Researcher: The surface this minibinder covers spans the target's N-terminal helical region and a patch further along the chain. The target is the putative HNH nuclease YajD from Bacillota, possibly one domain of it.

Target sequence: MKIVKAFYKTTRWLKKRERILRRDEYLCQECKRFGKSTTAQTVHHIHPLEDHPEYGYENWNLISLCNPCHGSMHDRTTDELTEIGKRWKERASPPLVENSN

Starting binder: SIMFRYLIYFLKANIKNPEDIVAKDFYIFGSALKEEGEYEAAARFFSLYNLISNGESVKEIIKKAKILIDFLKELIKKEEQ

Computed backbone of the complex, before any changes:
Amino acid sequence: MKIVKAFYKTTRWLKKRERILRRDEYLCQECKRFGKSTTAQTVHHIHPLEDHPEYGYENWNLISLCNPCHGSMHDRTTDELTEIGKRWKERASPPLVENSN
Amino acid sequence: SIMFRYLIYFLKANIKNPEDIVAKDFYIFGSALKEEGEYEAAARFFSLYNLISNGESVKEIIKKAKILIDFLKELIKKEEQ
């Protein structure tokens, strides 16, 4: 989809990506859960962009991952969330915020 | 149409944080829309690109972005009929 590719090329996304990497100290957040320090290579949407475009720029919906952990979030054949991906989704919720508008 | 929903939330993000508005992003989406055959939506994104590039006020850019959101919502409604 041309629009999804365009989304990832925008300056708005690239700036957000860098903010999330800095928040995460450039470390993979899945590896960190197991006491490992692995450099992050991508920023991942916990709730998939295709299902929740409204969460696309939300800090709580974004985590830094290394490429292996990023690849482990979705089944390559079905594109469904794996158990690891589902656990991240269960931990991530929209905050109750007074200024979400 | 997921495509129009992506664009609505991009526009909403720019309205919420207008200090992060970048003209090139509107050109990028205008080009993608043109490749998809959505010529009127593309023209509206290119128009915003031009206004931002020419130093149009933030207030006017937000106004036109809100109008574009409404236009995209109307396109979604037509697709669902």

Modeller: The binder's first helix lies against target Ile3, Arg12, Pro53 and Tyr57, and its second follows the target from Lys2 to Arg12. All structures and outcomes here are computed, and no experiment confirms them. Each variant is compared with the template, the best design so far.

Researcher: What does Ala13Ile do in the first helix?

Modeller: It gives a predicted loss. Isoleucine touches target Arg12 and Tyr57 as alanine does, but binder Phe10 leaves Arg12, and salt bridges to target Arg19 and Lys2 disappear. Despite new contacts elsewhere, the branched side chain may crowd the site.

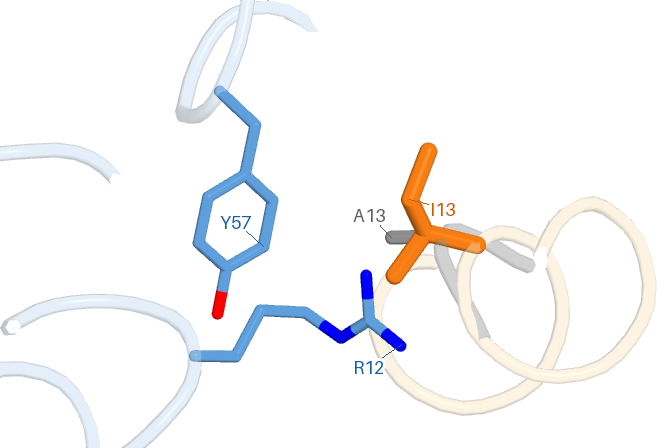
Ala13Ile beside target Arg12 and Tyr57, with the old side chain gray, the new one orange and target residues blue. Here and below, any dashes link polar atoms that lie close in one sampled model; the text follows the consensus of the predictions, so the two can differ.

Researcher: And Ala13Val + Asp25Ser + Phe29Gly?

Modeller: The predicted loss is large, with no reliable binding arrangement. In the template's second helix, Asp25 hydrogen-bonds to target Thr11 and Arg12, while Phe29 covers target Ile3, Ala6, Phe7 and Thr10. Shrinking both plausibly removes two anchors, though no single replacement can be blamed.

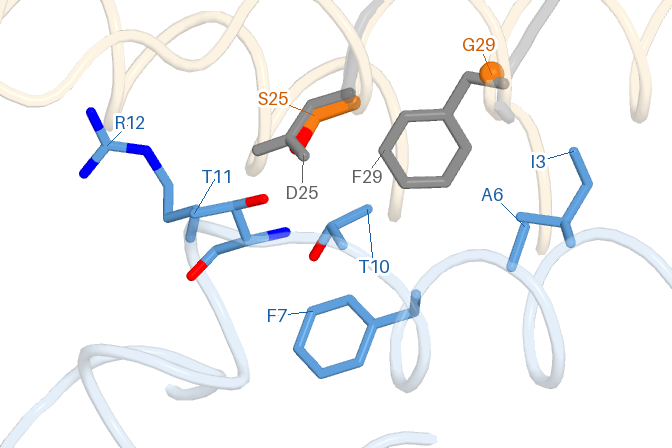
Asp25Ser and Phe29Gly laid onto the earlier pose, near target Ile3, Phe7, Thr11 and Arg12.

Researcher: How does Phe10Trp fare in the first helix?

Modeller: It is predicted to diminish binding. Phenylalanine rests against target Arg12, whereas tryptophan meets Tyr57, and binder Asp20 switches its salt bridge from target Arg19 to Arg12. The larger ring apparently fits less well beside the arginine.

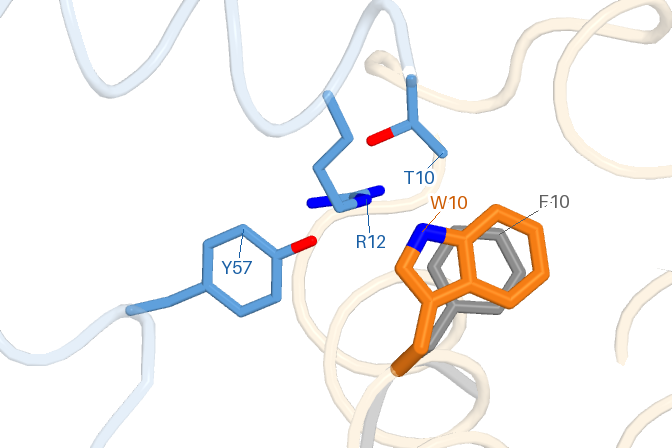
Phe10Trp with target Thr10, Arg12 and Tyr57.

Researcher: What about Tyr9Trp + Ala32Met + Glu35Gly?

Modeller: Together they are predicted to be harmful. In the first helix, Trp9 trades target Pro53 for Tyr57 and a hydrogen bond to Glu54's backbone. In the second, Met32 reaches more of the target, but Gly35 gives up the salt bridge to target Lys2, which binder Glu36 takes over. Several contacts with target Arg12 also vanish, which may outweigh the additions.

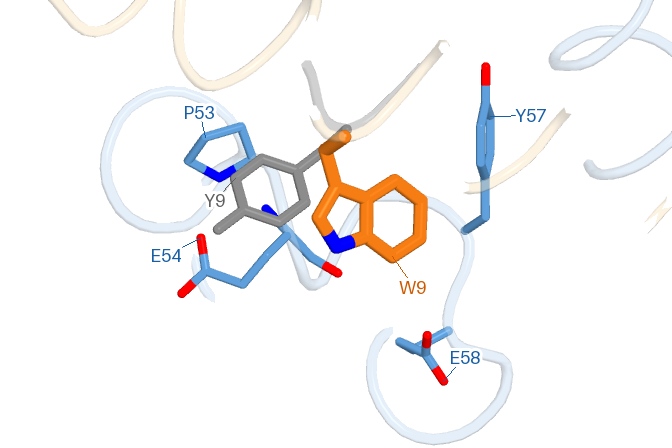
Tyr9Trp near target Pro53, Glu54 and Tyr57.

Researcher: And Ile28Leu, in the second helix?

Modeller: That brings a predicted gain and becomes the template. Leucine keeps target Lys9 and Thr10 but releases Ala6. Binder Lys24 now hydrogen-bonds to the backbone of target Lys9, and binder Arg5 meets target Pro53 and forms a salt bridge with Glu54. Moving the side chain's branch point may let both helices settle better.

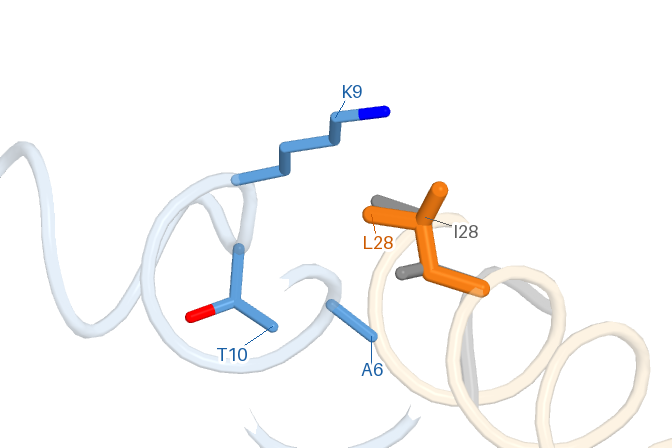
Ile28Leu against target Ala6, Lys9 and Thr10.

Researcher: What happens with Ala13Phe?

Modeller: It is predicted to diminish binding sharply. The ring only grazes target Arg12 and loses Tyr57, while binder Phe10 and Asn17 also let go of Arg12. As with isoleucine, I infer too little room.

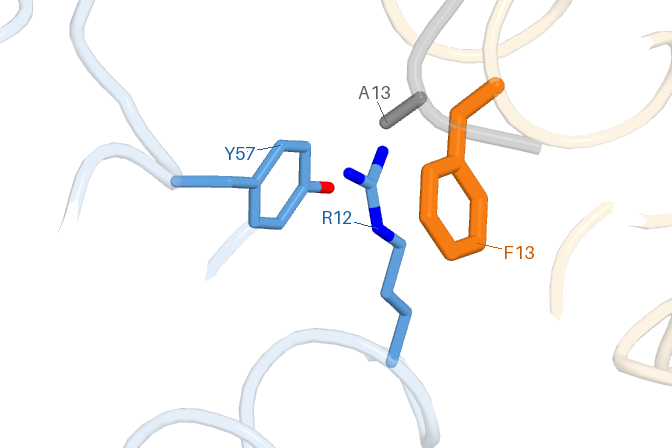
Ala13Phe with target Arg12 and Tyr57.

Researcher: How about Met3Leu + Tyr9Arg + Asp20Gln?

Modeller: A large predicted loss follows, and the complex cannot be placed with confidence. In the template, Met3 touches target Ile3, Tyr9 lies on target Pro53 and Glu54, and Asp20, in the loop, hardly reaches the target. Replacing a packing ring with a charge may hurt, but the effects cannot be separated.

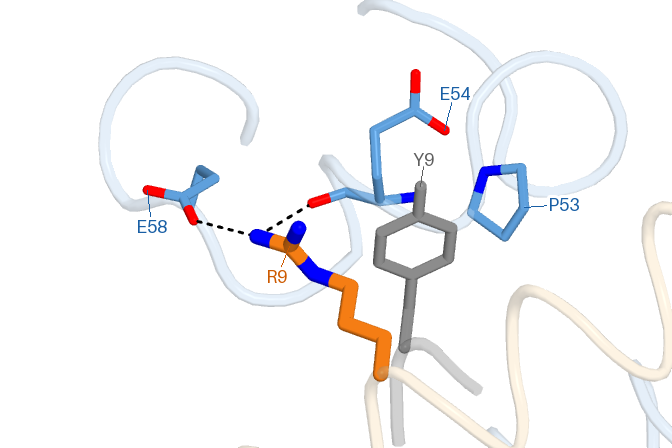
Tyr9Arg near target Pro53, Glu54 and Glu58.

Researcher: And Leu7Asp in the first helix?

Modeller: It is predicted to be very harmful, leaving no trustworthy pose. Leucine sits against target Ile3, as do binder Met3, Phe29 and Leu33. Burying a carboxylate in that hydrophobic cluster is probably costly.

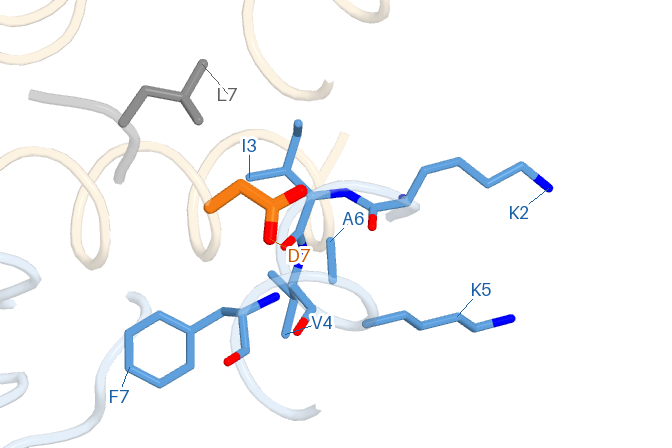
Leu7Asp laid onto the earlier pose, near target Ile3, Val4 and Phe7.

Researcher: What of Arg5Phe + Ile21Val + Asp25Glu?

Modeller: The predicted loss is again large, without a dependable pose. Phenylalanine cannot keep Arg5's salt bridge to target Glu54, and glutamate lengthens the side chain that binds the target backbone at Thr11 and Arg12. Ile21, in the loop, only brushes Arg12. Which replacement matters most is unresolved.

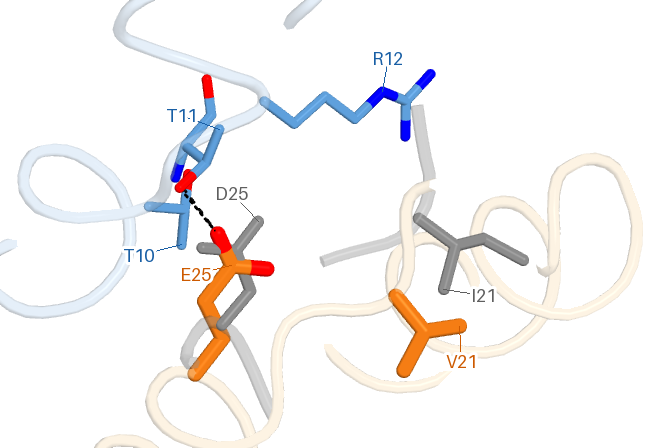
Asp25Glu and Ile21Val with target Thr10, Thr11 and Arg12.

Researcher: What does Tyr9Leu do?

Modeller: It is predicted to be harmless, with no real gain, so Tyr9 stays. Leucine keeps target Pro53 and exchanges Glu54 for Phe7, Gly56 and Tyr57. The new packing may offset losing binder Arg5's salt bridge and the contacts with target Met1.

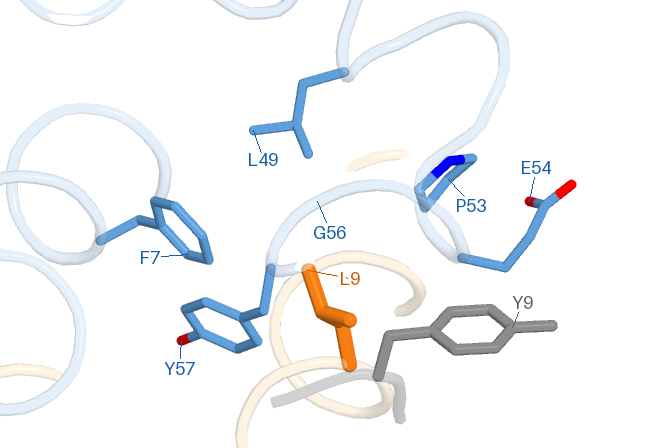
Tyr9Leu among target Phe7, Pro53, Glu54, Gly56 and Tyr57.

Researcher: And Val22Arg, in the loop?

Modeller: It comes out as a predicted loss. Both side chains touch target Thr11, but arginine brings a positive charge close to target Lys15, so repulsion is a likely cause. Binder Lys24 also loses its hydrogen bond.

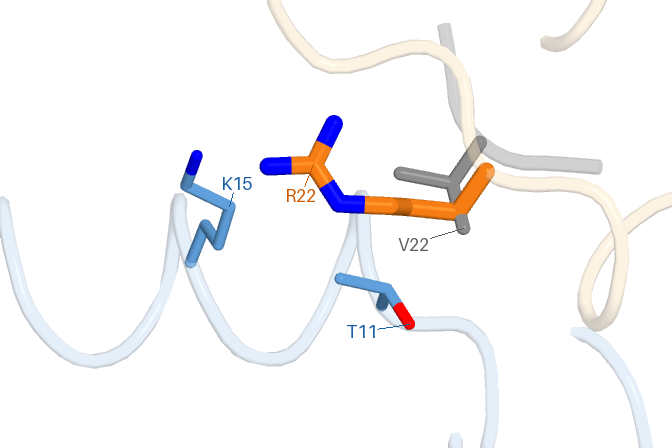
Val22Arg near target Thr11 and Lys15.

Researcher: How does Ala13Ser fare?

Modeller: It is predicted to boost binding and is carried forward. Serine keeps alanine's contact with target Tyr57 and adds hydrogen bonds to Arg12, including a backbone one, and binder Asp20 gains one too. A small hydroxyl seems to serve the arginine without crowding it.

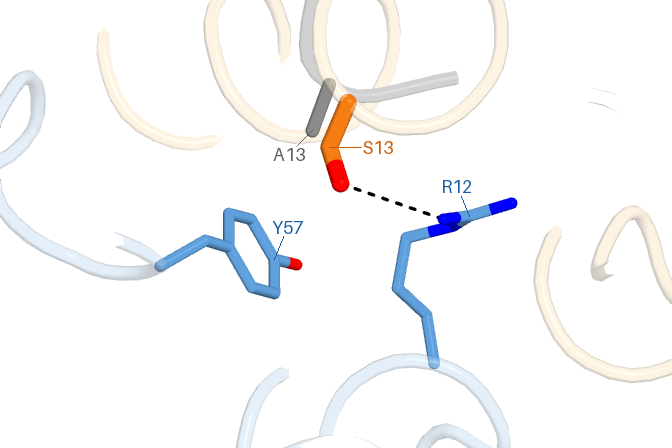
Ala13Ser beside target Arg12 and Tyr57.

Researcher: What about Ile2Ala + Tyr6Ile + Asn14Ser, all in the first helix?

Modeller: The set is predicted to be helpful, and all three join the template. Ala2 moves from target Met1 and Pro53 to Glu50. Ile6 retains target Ile3, Leu49 and Pro53, dropping Met1, Val4 and Glu50. Ser14 keeps a hydrogen bond to target Arg12, against which binder Ser13 now also packs. Smaller side chains may seat the helix better, but the credit belongs to the group.

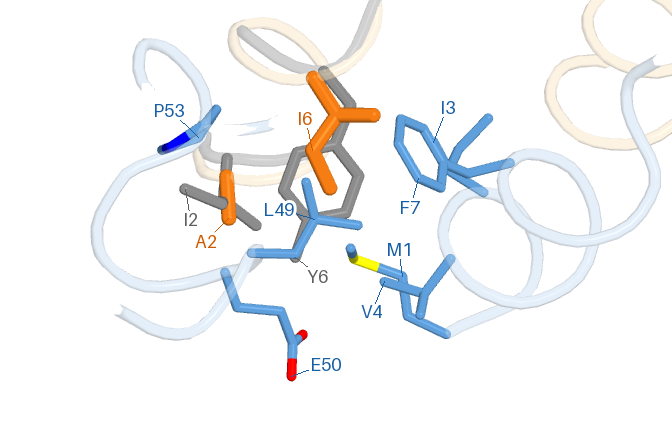
Tyr6Ile and Ile2Ala near target Met1, Ile3, Leu49, Glu50 and Pro53.

Researcher: And Ala32Phe in the second helix?

Modeller: That is predicted to be harmful. The ring adds target Met1 and Ala6 to alanine's Lys2 and Ile3, but binder Arg5 loses its salt bridge, Lys24 its hydrogen bond and Ser13 its packing on target Arg12. Bulk here may shift the whole binder.

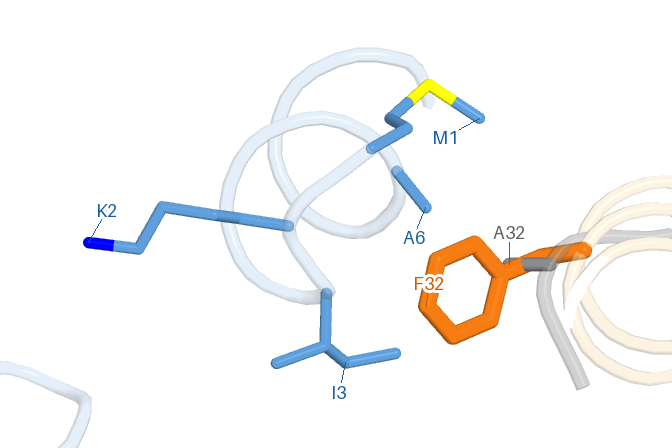
Ala32Phe with target Met1, Lys2, Ile3 and Ala6.

Researcher: What happens with Glu19Asn?

Modeller: Predicted binding is essentially unchanged, and the template stands. Neither side chain makes lasting contact with the target from this loop position.

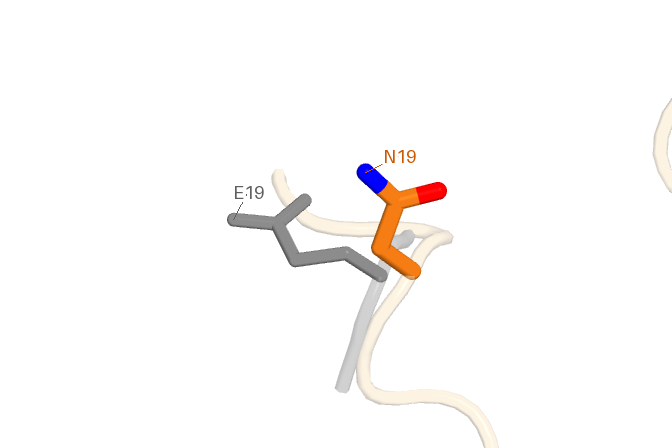
Glu19Asn, with no target residue close enough to draw.

Researcher: How about Ala2Val + Phe10Leu + Glu36His?

Modeller: They are predicted to diminish binding. Val2 still touches target Glu50, but Leu10 leaves target Arg12 for Tyr57, as tryptophan does. His36, in the second helix, loses glutamate's hydrogen bond to the backbone of target Lys2. Either lost contact could contribute, as could the loss of binder Arg5's salt bridge.

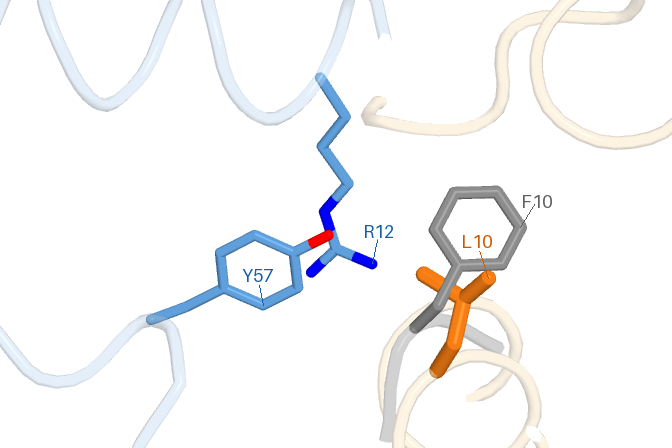
Phe10Leu with target Arg12 and Tyr57.

Researcher: And Asp25Thr?

Modeller: It produces a large predicted loss. Threonine touches only target Thr10, giving up the hydrogen bonds to the backbone of Thr11 and Arg12, and binder Arg5 and Phe10 lose contacts too. A carboxylate likely suits those backbone amides in a way the shorter, neutral side chain cannot.

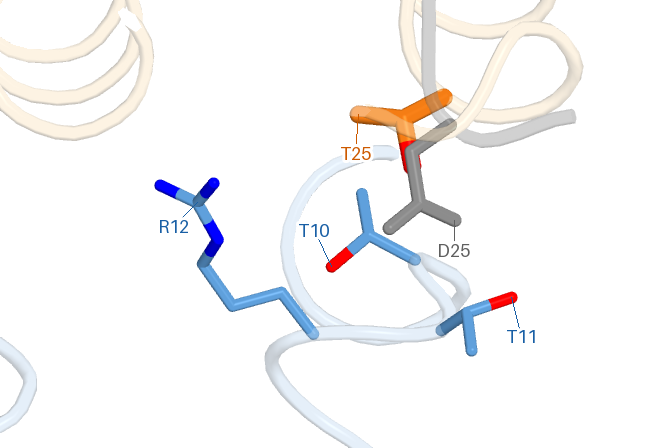
Asp25Thr near target Thr10, Thr11 and Arg12.

Researcher: What about Arg5Met + Asp25Glu + Glu35Phe?

Modeller: The combination is a predicted loss. Glu25 preserves aspartate's contacts, so glutamate can fit there. Met5 and Phe35 still touch target Pro53 and Lys2 respectively, but the salt bridges to Glu54 and Lys2 go, along with binder Lys24's hydrogen bond. The missing charge pairs are a plausible cause, though not an isolated one.

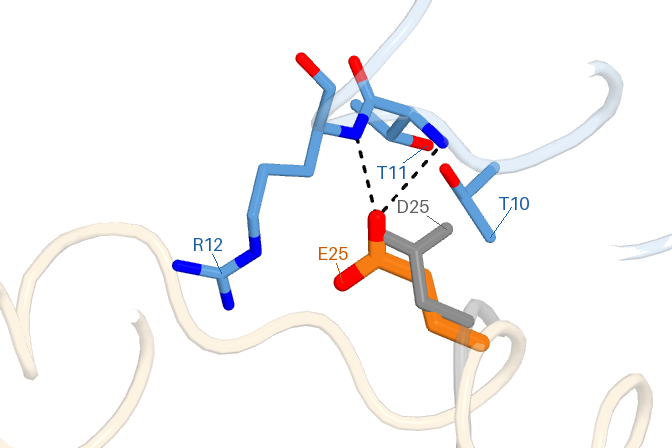
Asp25Glu beside target Thr10, Thr11 and Arg12.

Researcher: Which design comes out best overall?

Modeller: The template carrying Ile2Ala + Tyr6Ile + Ala13Ser + Asn14Ser + Ile28Leu. It shows a large predicted gain over the start, with a confidently modelled interface.

Final binder: SAMFRILIYFLKSSIKNPEDIVAKDFYLFGSALKEEGEYEAAARFFSLYNLISNGESVKEIIKKAKILIDFLKELIKKEEQ

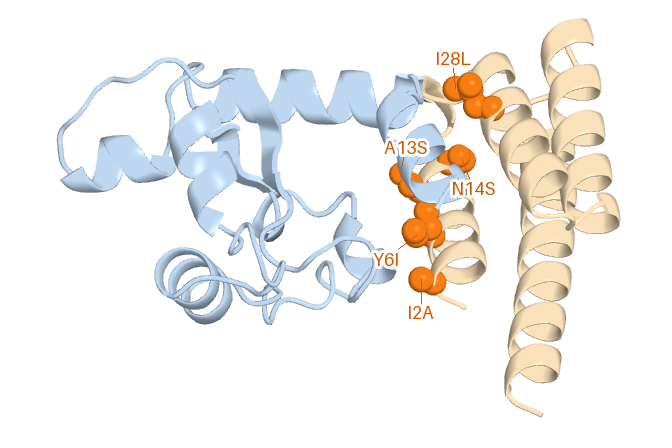
The whole final complex, with the target pale blue, the binder pale orange and the side chains that differ from the start as orange spheres.

Researcher: What does this target want from a binder?

Modeller: The predictions favor a hydrophobic cluster around target Ile3, supplied by binder Met3, Ile6, Leu7, Phe29 and Leu33, with Leu28 against target Lys9 and Thr10. They favor a carboxylate at binder position 25 for the target's Thr11 and Arg12 backbone, and Phe10 with small hydrogen-bonding side chains at 13 and 14 around that arginine. Tyrosine or leucine serves at binder position 9, over target Pro53. At the edges, binder Arg5 pairs with target Glu54 and binder Glu35 with target Lys2, though support for these pairs is less direct.

The predictions argue against bulk at binder positions 13 and 32, tryptophan at 10, a negative charge at 7, a positive charge at 22 and threonine at 25. Touching more target residues is no advantage in these models when it disturbs the polar contacts already in place.